User: The target is a phosphotyrosine protein phosphatase I domain-containing protein: MKVLFICNQNQNRSKTAEELFKDRFETKSAGLYNERPVTEKELFWADAIIVMEDEQRSEIAKRFPKKYMQKRILSLGIPDIYHYNQAELIELLNSKINKLL

The starting design is a 65-residue minibinder: MMTKKELEEYKEEVKEALKEFLEKSKNNPELKREFVRSNKDVVLEWAEEFKGDKELVSLVKEFLN

Modelled complex:
Amino acid sequence: MKVLFICNQNQNRSKTAEELFKDRFETKSAGLYNERPVTEKELFWADAIIVMEDEQRSEIAKRFPKKYMQKRILSLGIPDIYHYNQAELIELLNSKINKLL
Amino acid sequence: MMTKKELEEYKEEVKEALKEFLEKSKNNPELKREFVRSNKDVVLEWAEEFKGDKELVSLVKEFLN
């Protein structure tokens, strides 16, 4: 199962998720507002797209309406208040992913 | 900032996406209901943004039905 994790900057939440779950899934991560934003090719690659906030799902729909309507996109509801590999973030990611995937 | 041409191309892409989804889901009401539940706010924003395009508005009405 190929999973793409997305947040705004691809520094903390999505990077943590990519590394955390690489033993269970084939993982990648990307950002929406960083120097190399997510591409349509990366969206096509994914079996599931996991965003951290609902606004990120909405932004994907605005940039890529066909991929948005074609892909399974799930929002975790994890706010941008955590550092890379912060223990509380890892616990949240594990809990939410175990319920959804 | 989108140009007038880019905005028209985006609108046409939205219409194609809605048509493809409606065709894919027409014999699968559970797939449609689940997707509508998760995505109707985005689709409603499209209808508001492009409210002058009668075909697009009709596609959104069918999506929500």

How does it sit on the target?

Reply: The helical binder has no reliably predicted placement, so its initial contacts are unknown. All structures and changes in binding discussed here come from computation, not measurement.

User: What does mutating the binder's Glu13 to Ile do to binding?

Reply: Glu13, in the first helix, has no established partner. Predicted binding is about the same, so the start remains the working design. Ile13 rests against target Pro65 and Lys66, but this nonpolar contact apparently adds little.

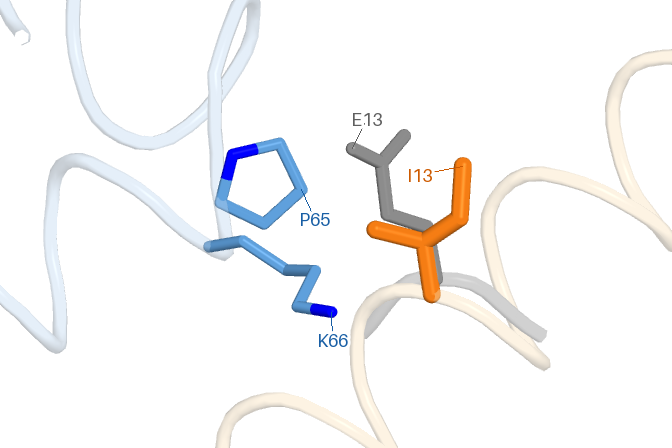
Glu13 to Ile, with the old side chain gray, the new one orange, and target Pro65 and Lys66 blue. The close-ups each come from a single predicted structure, whose polar contacts are dashed; the text follows the consensus of the predictions, so the two can differ.

User: Does Glu20 to His, also in the first helix, leave binding intact?

Reply: Glu20 has no assignable contacts either. The mutation is predicted to impair binding and is dropped. The candidate still lacks a settled position, so contacts cannot explain the decline.

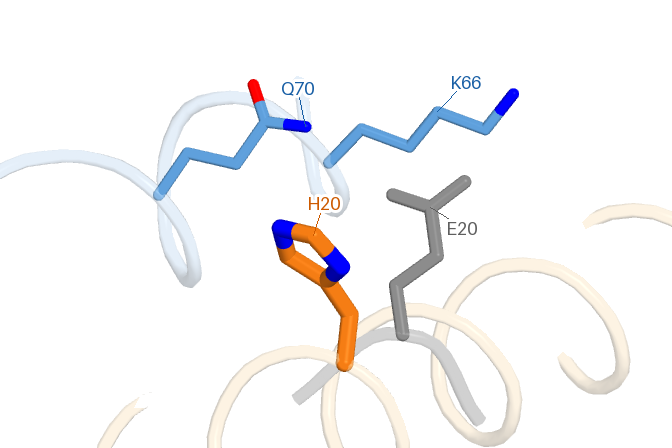
Glu20 to His, shown with target Lys66 and Gln70.

User: How does Glu13 to Leu affect binding strength?

Reply: Replacing that unplaced glutamate leaves predicted strength essentially unaffected, and Glu13 stays. Leu13 yields no dependable placement. Together with isoleucine, it suggests that a greasy side chain here is not enough to improve the design.

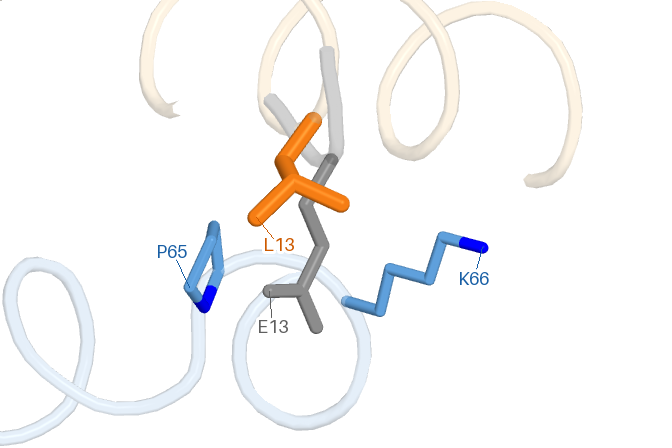
Glu13 to Leu, shown with target Pro65 and Lys66.

User: Is Glu13 to Trp expected to keep, gain or lose binding?

Reply: Starting from the same glutamate, it is expected to lose some binding, and is set aside. Its placement is uncertain too. The large ring may be harder to accommodate than isoleucine or leucine, though no contact demonstrates that.

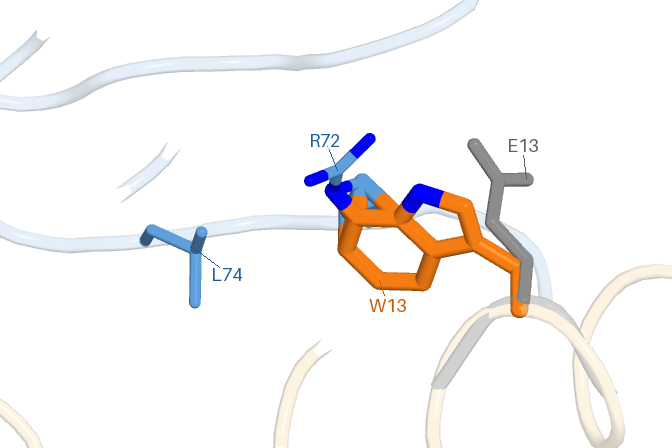
Glu13 to Trp with target Arg72 and Leu74, the old binder overlaid on the new pose.

User: What would you anticipate from Ser38 to Asn?

Reply: Ser38 lies in the second helix, without a known partner. The prediction is an improvement, and this candidate becomes the working design. The binder now takes a defined position, with the backbone of Asn38 hydrogen bonding to target Arg57. Since serine has the same backbone, the side chain may help indirectly, perhaps through local helix geometry.

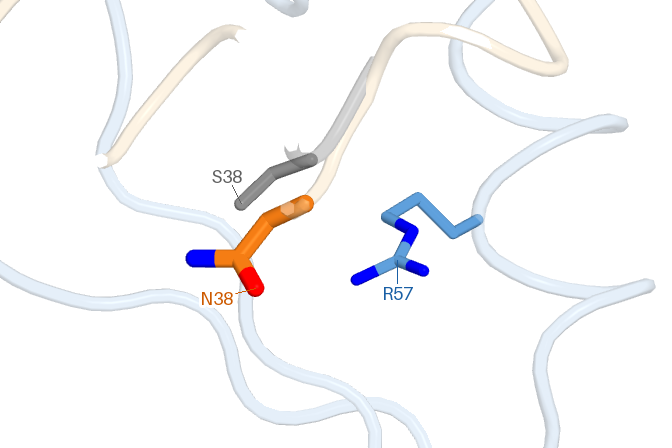
Ser38 to Asn, shown with target Arg57.

User: What is the consequence of Glu20 to Phe?

Reply: In the working design, Glu20 hydrogen bonds to target Gln70. Modelled binding is largely unaltered, so glutamate stays. Phe20 lies against target Met69 and Gln70. Elsewhere, binder Ala17 and Asn38 gain packing with target Pro65 and Arg57 respectively, while binder Phe63 leaves target Met69. The gains and losses plausibly cancel.

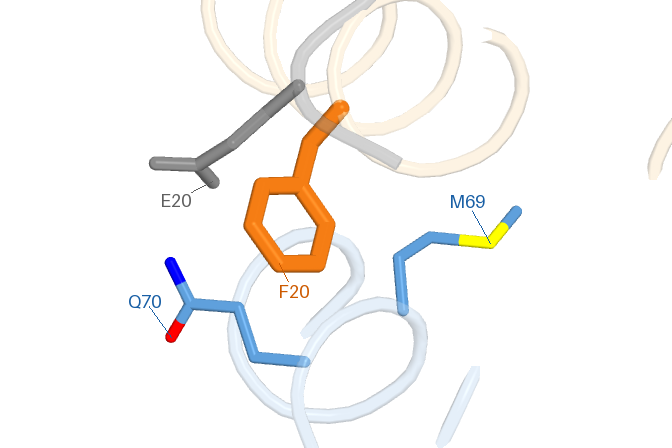
Glu20 to Phe, shown with target Met69 and Gln70.

User: Does binding hold up with Trp46 to Tyr?

Reply: Trp46, in the second helix, covers target Ala61, Pro65, Tyr68 and Met69. The mutation severely impairs predicted binding, so tryptophan is retained. The candidate has no clear docking position. Tyrosine is also aromatic, but its smaller, more polar side chain probably cannot cover this broad nonpolar patch.

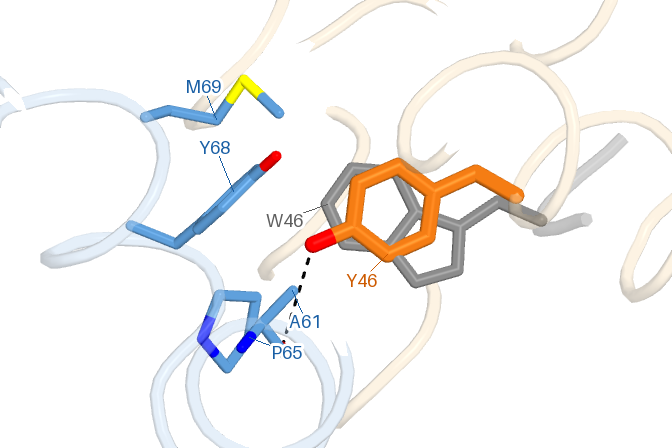
Trp46 to Tyr, shown with target Ala61, Pro65, Tyr68 and Met69.

User: What impact does Phe35 to Lys have?

Reply: Phe35, in the second helix, leans on target Met69. Computed binding strength increases greatly, and Lys35 joins Asn38 in the working design. Lysine still touches Met69 and adds hydrogen bonds to the backbone of target Tyr68 and Lys71. Its hydrocarbon stem likely substitutes for the ring, while its charged tip satisfies carbonyl oxygens exposed where a target helix ends.

The interface also shifts. Binder Leu18 meets target Met69, binder Asn38 meets target Leu74, and binder Glu34 forms a salt bridge with target Arg72, while binder Val14 eases away from target Pro65.

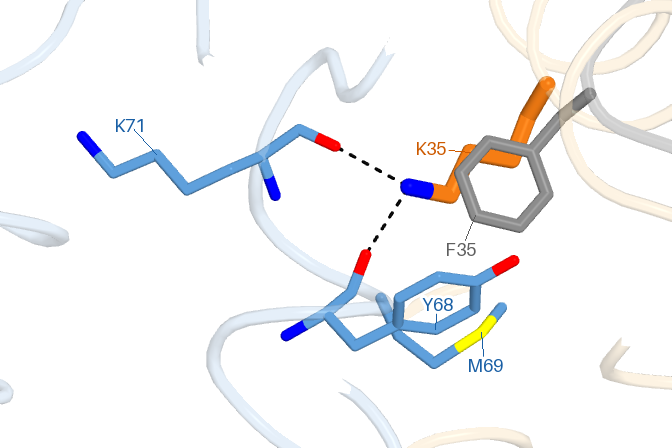
Phe35 to Lys, shown with target Tyr68, Met69 and Lys71.

User: Is Val14 to Ser likely to keep, gain or lose binding?

Reply: Val14, in the first helix, now only grazes target Pro65. A large loss of binding is predicted, and valine stays. With serine, the binder can no longer be placed reliably. So faint a contact hardly explains this; valine may instead support the packing of the binder's own helices, which small, polar serine would do poorly.

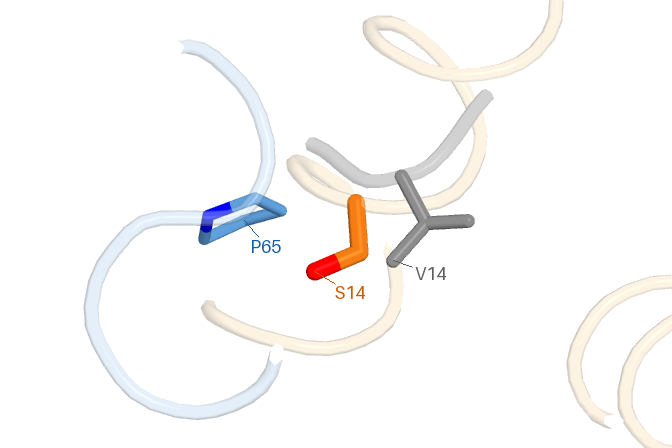
Val14 to Ser with target Pro65, the candidate overlaid on the earlier design's pose.

User: What outcome would you expect from Glu20 to Ile?

Reply: Glu20 at this stage just brushes target Lys66 and Gln70. I would expect a decline in binding, so the mutation is not kept. Ile20 retains only a slight touch on Gln70. Losing a negative charge near Lys66 may matter, although phenylalanine is tolerated in an earlier design, so charge is unlikely to be the whole explanation.

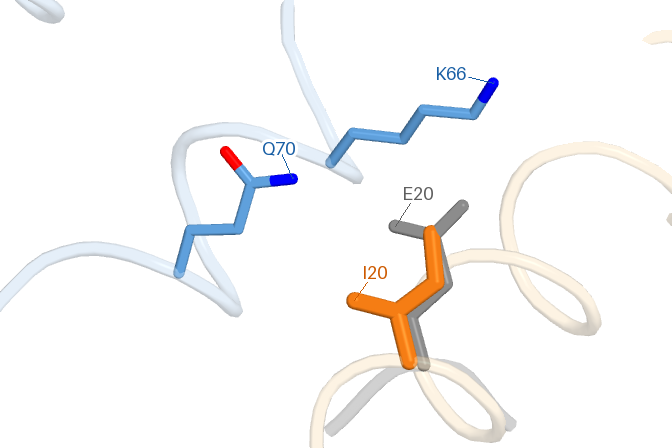
Glu20 to Ile, shown with target Lys66 and Gln70.

User: Summarise what Ala17 to Leu does to binding.

Reply: Ala17, in the first helix, nestles against target Lys66 and Met69. Predicted binding is sharply reduced, and the candidate is discarded. No trustworthy arrangement remains, which suggests that the two surfaces approach too closely here to admit leucine.

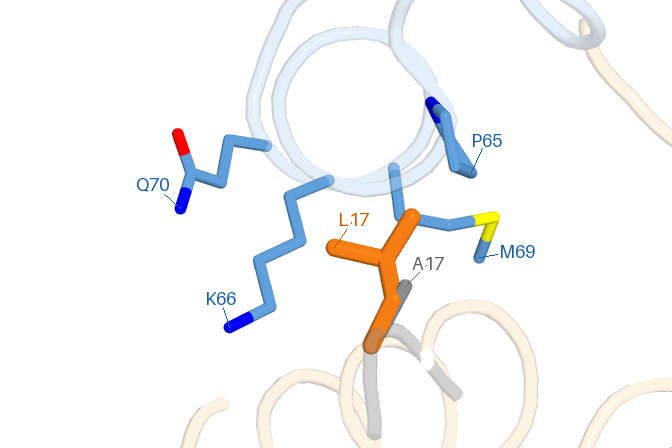
Ala17 to Leu with target Pro65, Lys66, Met69 and Gln70, the candidate overlaid on the earlier design's pose.

User: Does Asn39 to His leave binding intact?

Reply: Asn39, in the second helix, touches target Tyr68 and hydrogen bonds to it through both backbone and side chain. It also bonds to the backbone of target Ile73. The mutation impairs modelled binding, so asparagine stays.

His39 keeps the side-chain bonds and contacts target Arg57, Tyr68 and Ile73, but its own backbone bond disappears. Binder Asn38 also loses target Leu74. The ring may nudge the helix out of position, outweighing both the renewed contact of binder Val14 with target Pro65 and the relief of repulsion between binder Asp41 and target Asp54.

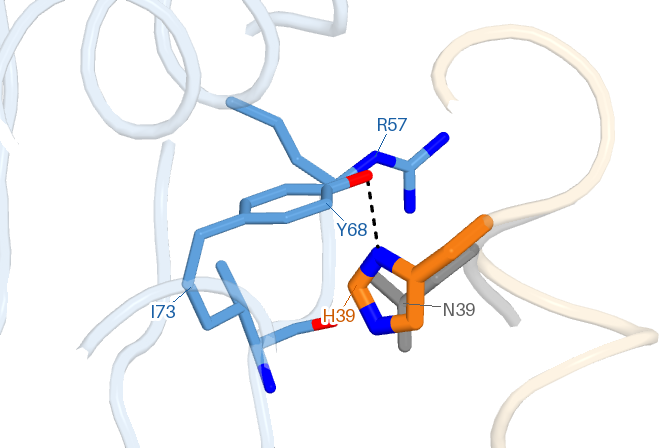
Asn39 to His, shown with target Arg57, Tyr68 and Ile73.

User: How does binding strength respond to Lys35 to Gln?

Reply: Lys35 bonds to the backbone of target Tyr68 and Lys71 and lies along target Met69. Predicted strength decreases steeply, and lysine is retained. Gln35 leaves the binder without a convincing placement. Glutamine can donate hydrogen bonds but is shorter and, like phenylalanine, uncharged, so this site probably needs lysine's reach and positive charge.

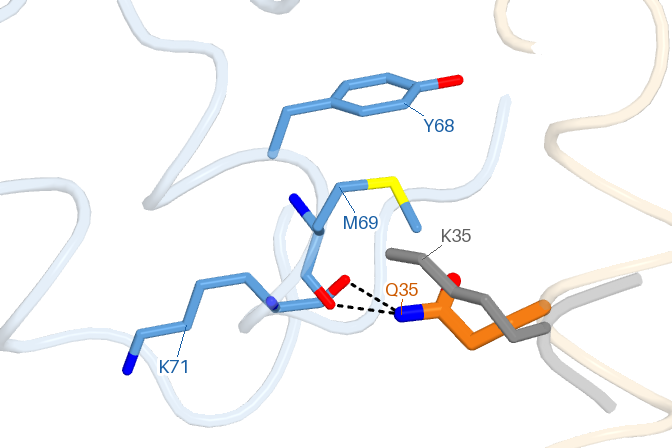
Lys35 to Gln, shown with target Tyr68, Met69 and Lys71.

User: Should Ala17 to Ile keep, gain or lose binding?

Reply: Ala17 still sits against target Lys66 and Met69. The candidate is expected to lose much of its binding and is dropped. As with leucine, its position becomes uncertain, consistent with too much bulk in a tight space.

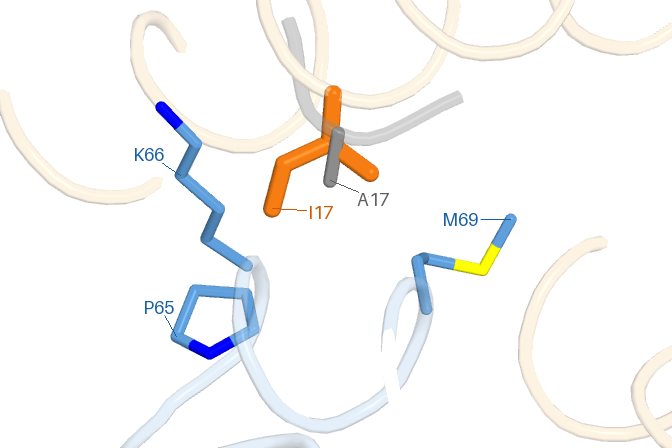
Ala17 to Ile, shown with target Pro65, Lys66 and Met69.

User: What would you anticipate from Ala17 to Gly?

Reply: This removes the methyl group that meets target Lys66 and Met69. Binding is predicted to improve, and Gly17 enters the working design alongside Lys35 and Asn38. Glycine makes only glancing contact with those target residues. Binder Asn39 loses its backbone bond to target Tyr68 and binder Val42 leaves target Ser58, but binder Asp41 no longer sits near the like-charged target Asp54. Given the leucine and isoleucine results, less bulk probably lets the helices settle more comfortably, despite glycine's usual cost to helix stability.

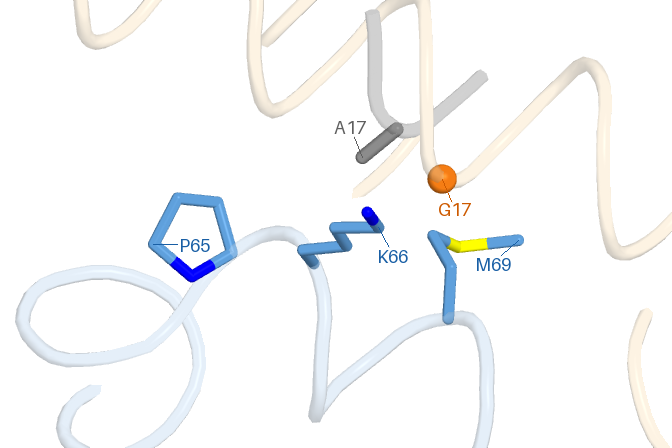
Ala17 to Gly, shown with target Pro65, Lys66 and Met69.

User: What is the binding consequence of Asn38 to Thr?

Reply: Asn38 bonds through its backbone to target Arg57 and touches target Leu74. Computed binding is greatly reduced, so asparagine stays. Thr38 keeps both contacts, and binder Trp46 gains one with target Tyr68. However, binder Asn39 loses its bond to the backbone of target Ile73, and binder Val42 parts from target Ala61. Threonine and serine both fare worse than asparagine, perhaps because their short hydroxyl side chains favor a different local geometry.

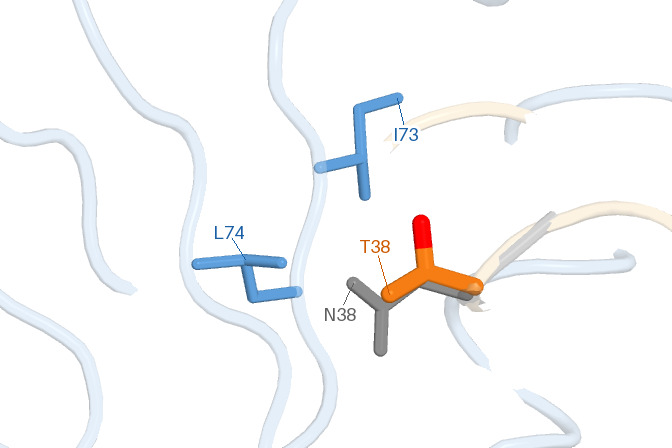
Asn38 to Thr, shown with target Ile73 and Leu74.

User: Does Glu34 to Phe preserve binding?

Reply: Glu34, in the second helix, contacts target Arg72 and Leu74 and forms a salt bridge with the arginine. Predicted binding is impaired, and glutamate is kept. Phe34 touches both residues but cannot pair charges. Binder Glu30 picks up a bridge to Arg72, binder Trp46 meets target Tyr68, and binder Asn39 bonds to that tyrosine through its backbone instead of its side chain. These adjustments apparently do not make up for the original bridge.

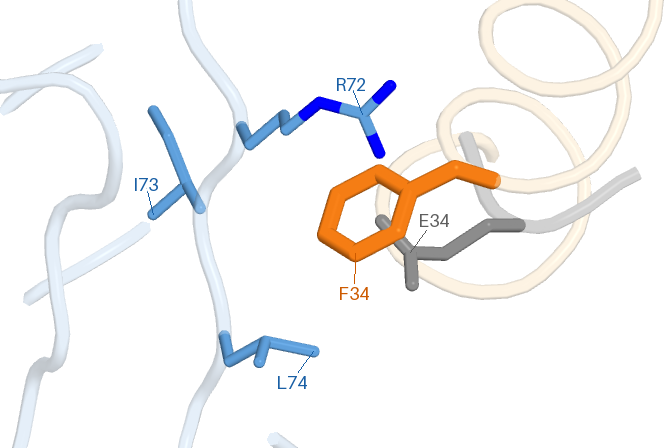
Glu34 to Phe, shown with target Arg72, Ile73 and Leu74.

User: What impact does Glu16 to Pro have?

Reply: Glu16, in the first helix, lies against target Lys66 and forms a salt bridge with it. Modelled binding strength falls sharply, so glutamate stays. The candidate has no dependable placement. Proline removes the charge and lacks the backbone hydrogen that a helix uses for bonding, and either could contribute.

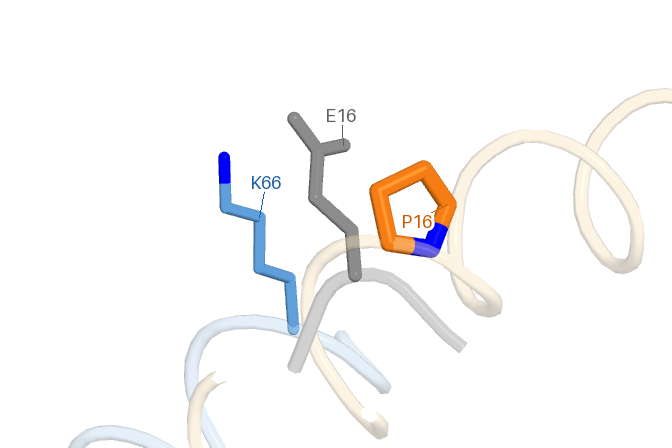
Glu16 to Pro with target Lys66, the candidate overlaid on the earlier design's pose.

User: Which design comes out best overall?

Reply: The one combining Ser38 to Asn, Phe35 to Lys and Ala17 to Gly: MMTKKELEEYKEEVKEGLKEFLEKSKNNPELKREKVRNNKDVVLEWAEEFKGDKELVSLVKEFLN

Its predicted binding is far better than that of the start, and its interface is modelled with confidence.

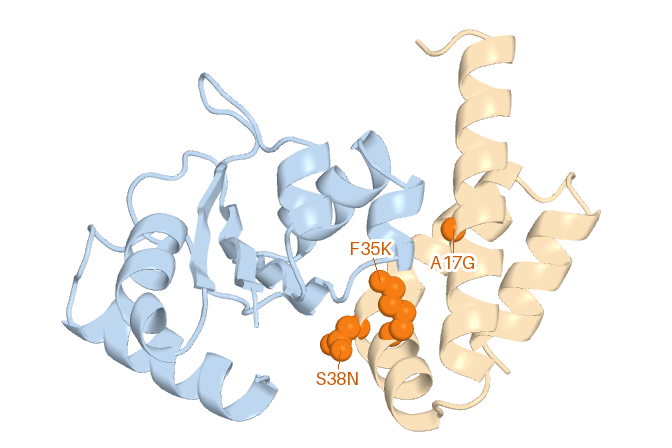
The final complex, with the target pale blue, the binder pale orange, and side chains that differ from the start as orange spheres.

User: What does this target want from a binder?

Reply: The predictions favor a nonpolar center around target Met69, supplied by binder Leu18, Phe21, Val43, Trp46 and, from the third helix, Phe63. Binder Tyr10, Glu13 and Trp46 cover target Pro65, while binder Val42 meets target Ala61 and Tyr68. Of these positions, only 13 and 46 are probed: 46 strongly prefers tryptophan to tyrosine, while 13 tolerates isoleucine or leucine in the starting design.

Around that center, they favor precise polar contacts from the binder: lysine at 35 to reach the target's backbone, asparagines at 38 and 39, and glutamates at 16 and 34 to pair with target Lys66 and Arg72. Binder Glu20 and Asp41 add salt bridges to target Lys66 and Arg57 in the final model. Binder position 17 does best with glycine, and 14 prefers valine to serine.

They disfavor bulk at binder position 17, tryptophan at 13, proline at 16, histidine or isoleucine at 20, and phenylalanine at 34. Even polar replacements, such as glutamine at 35, threonine at 38 or histidine at 39, weaken predicted binding. Shape and well-placed charge appear to matter more here than simply adding contacts.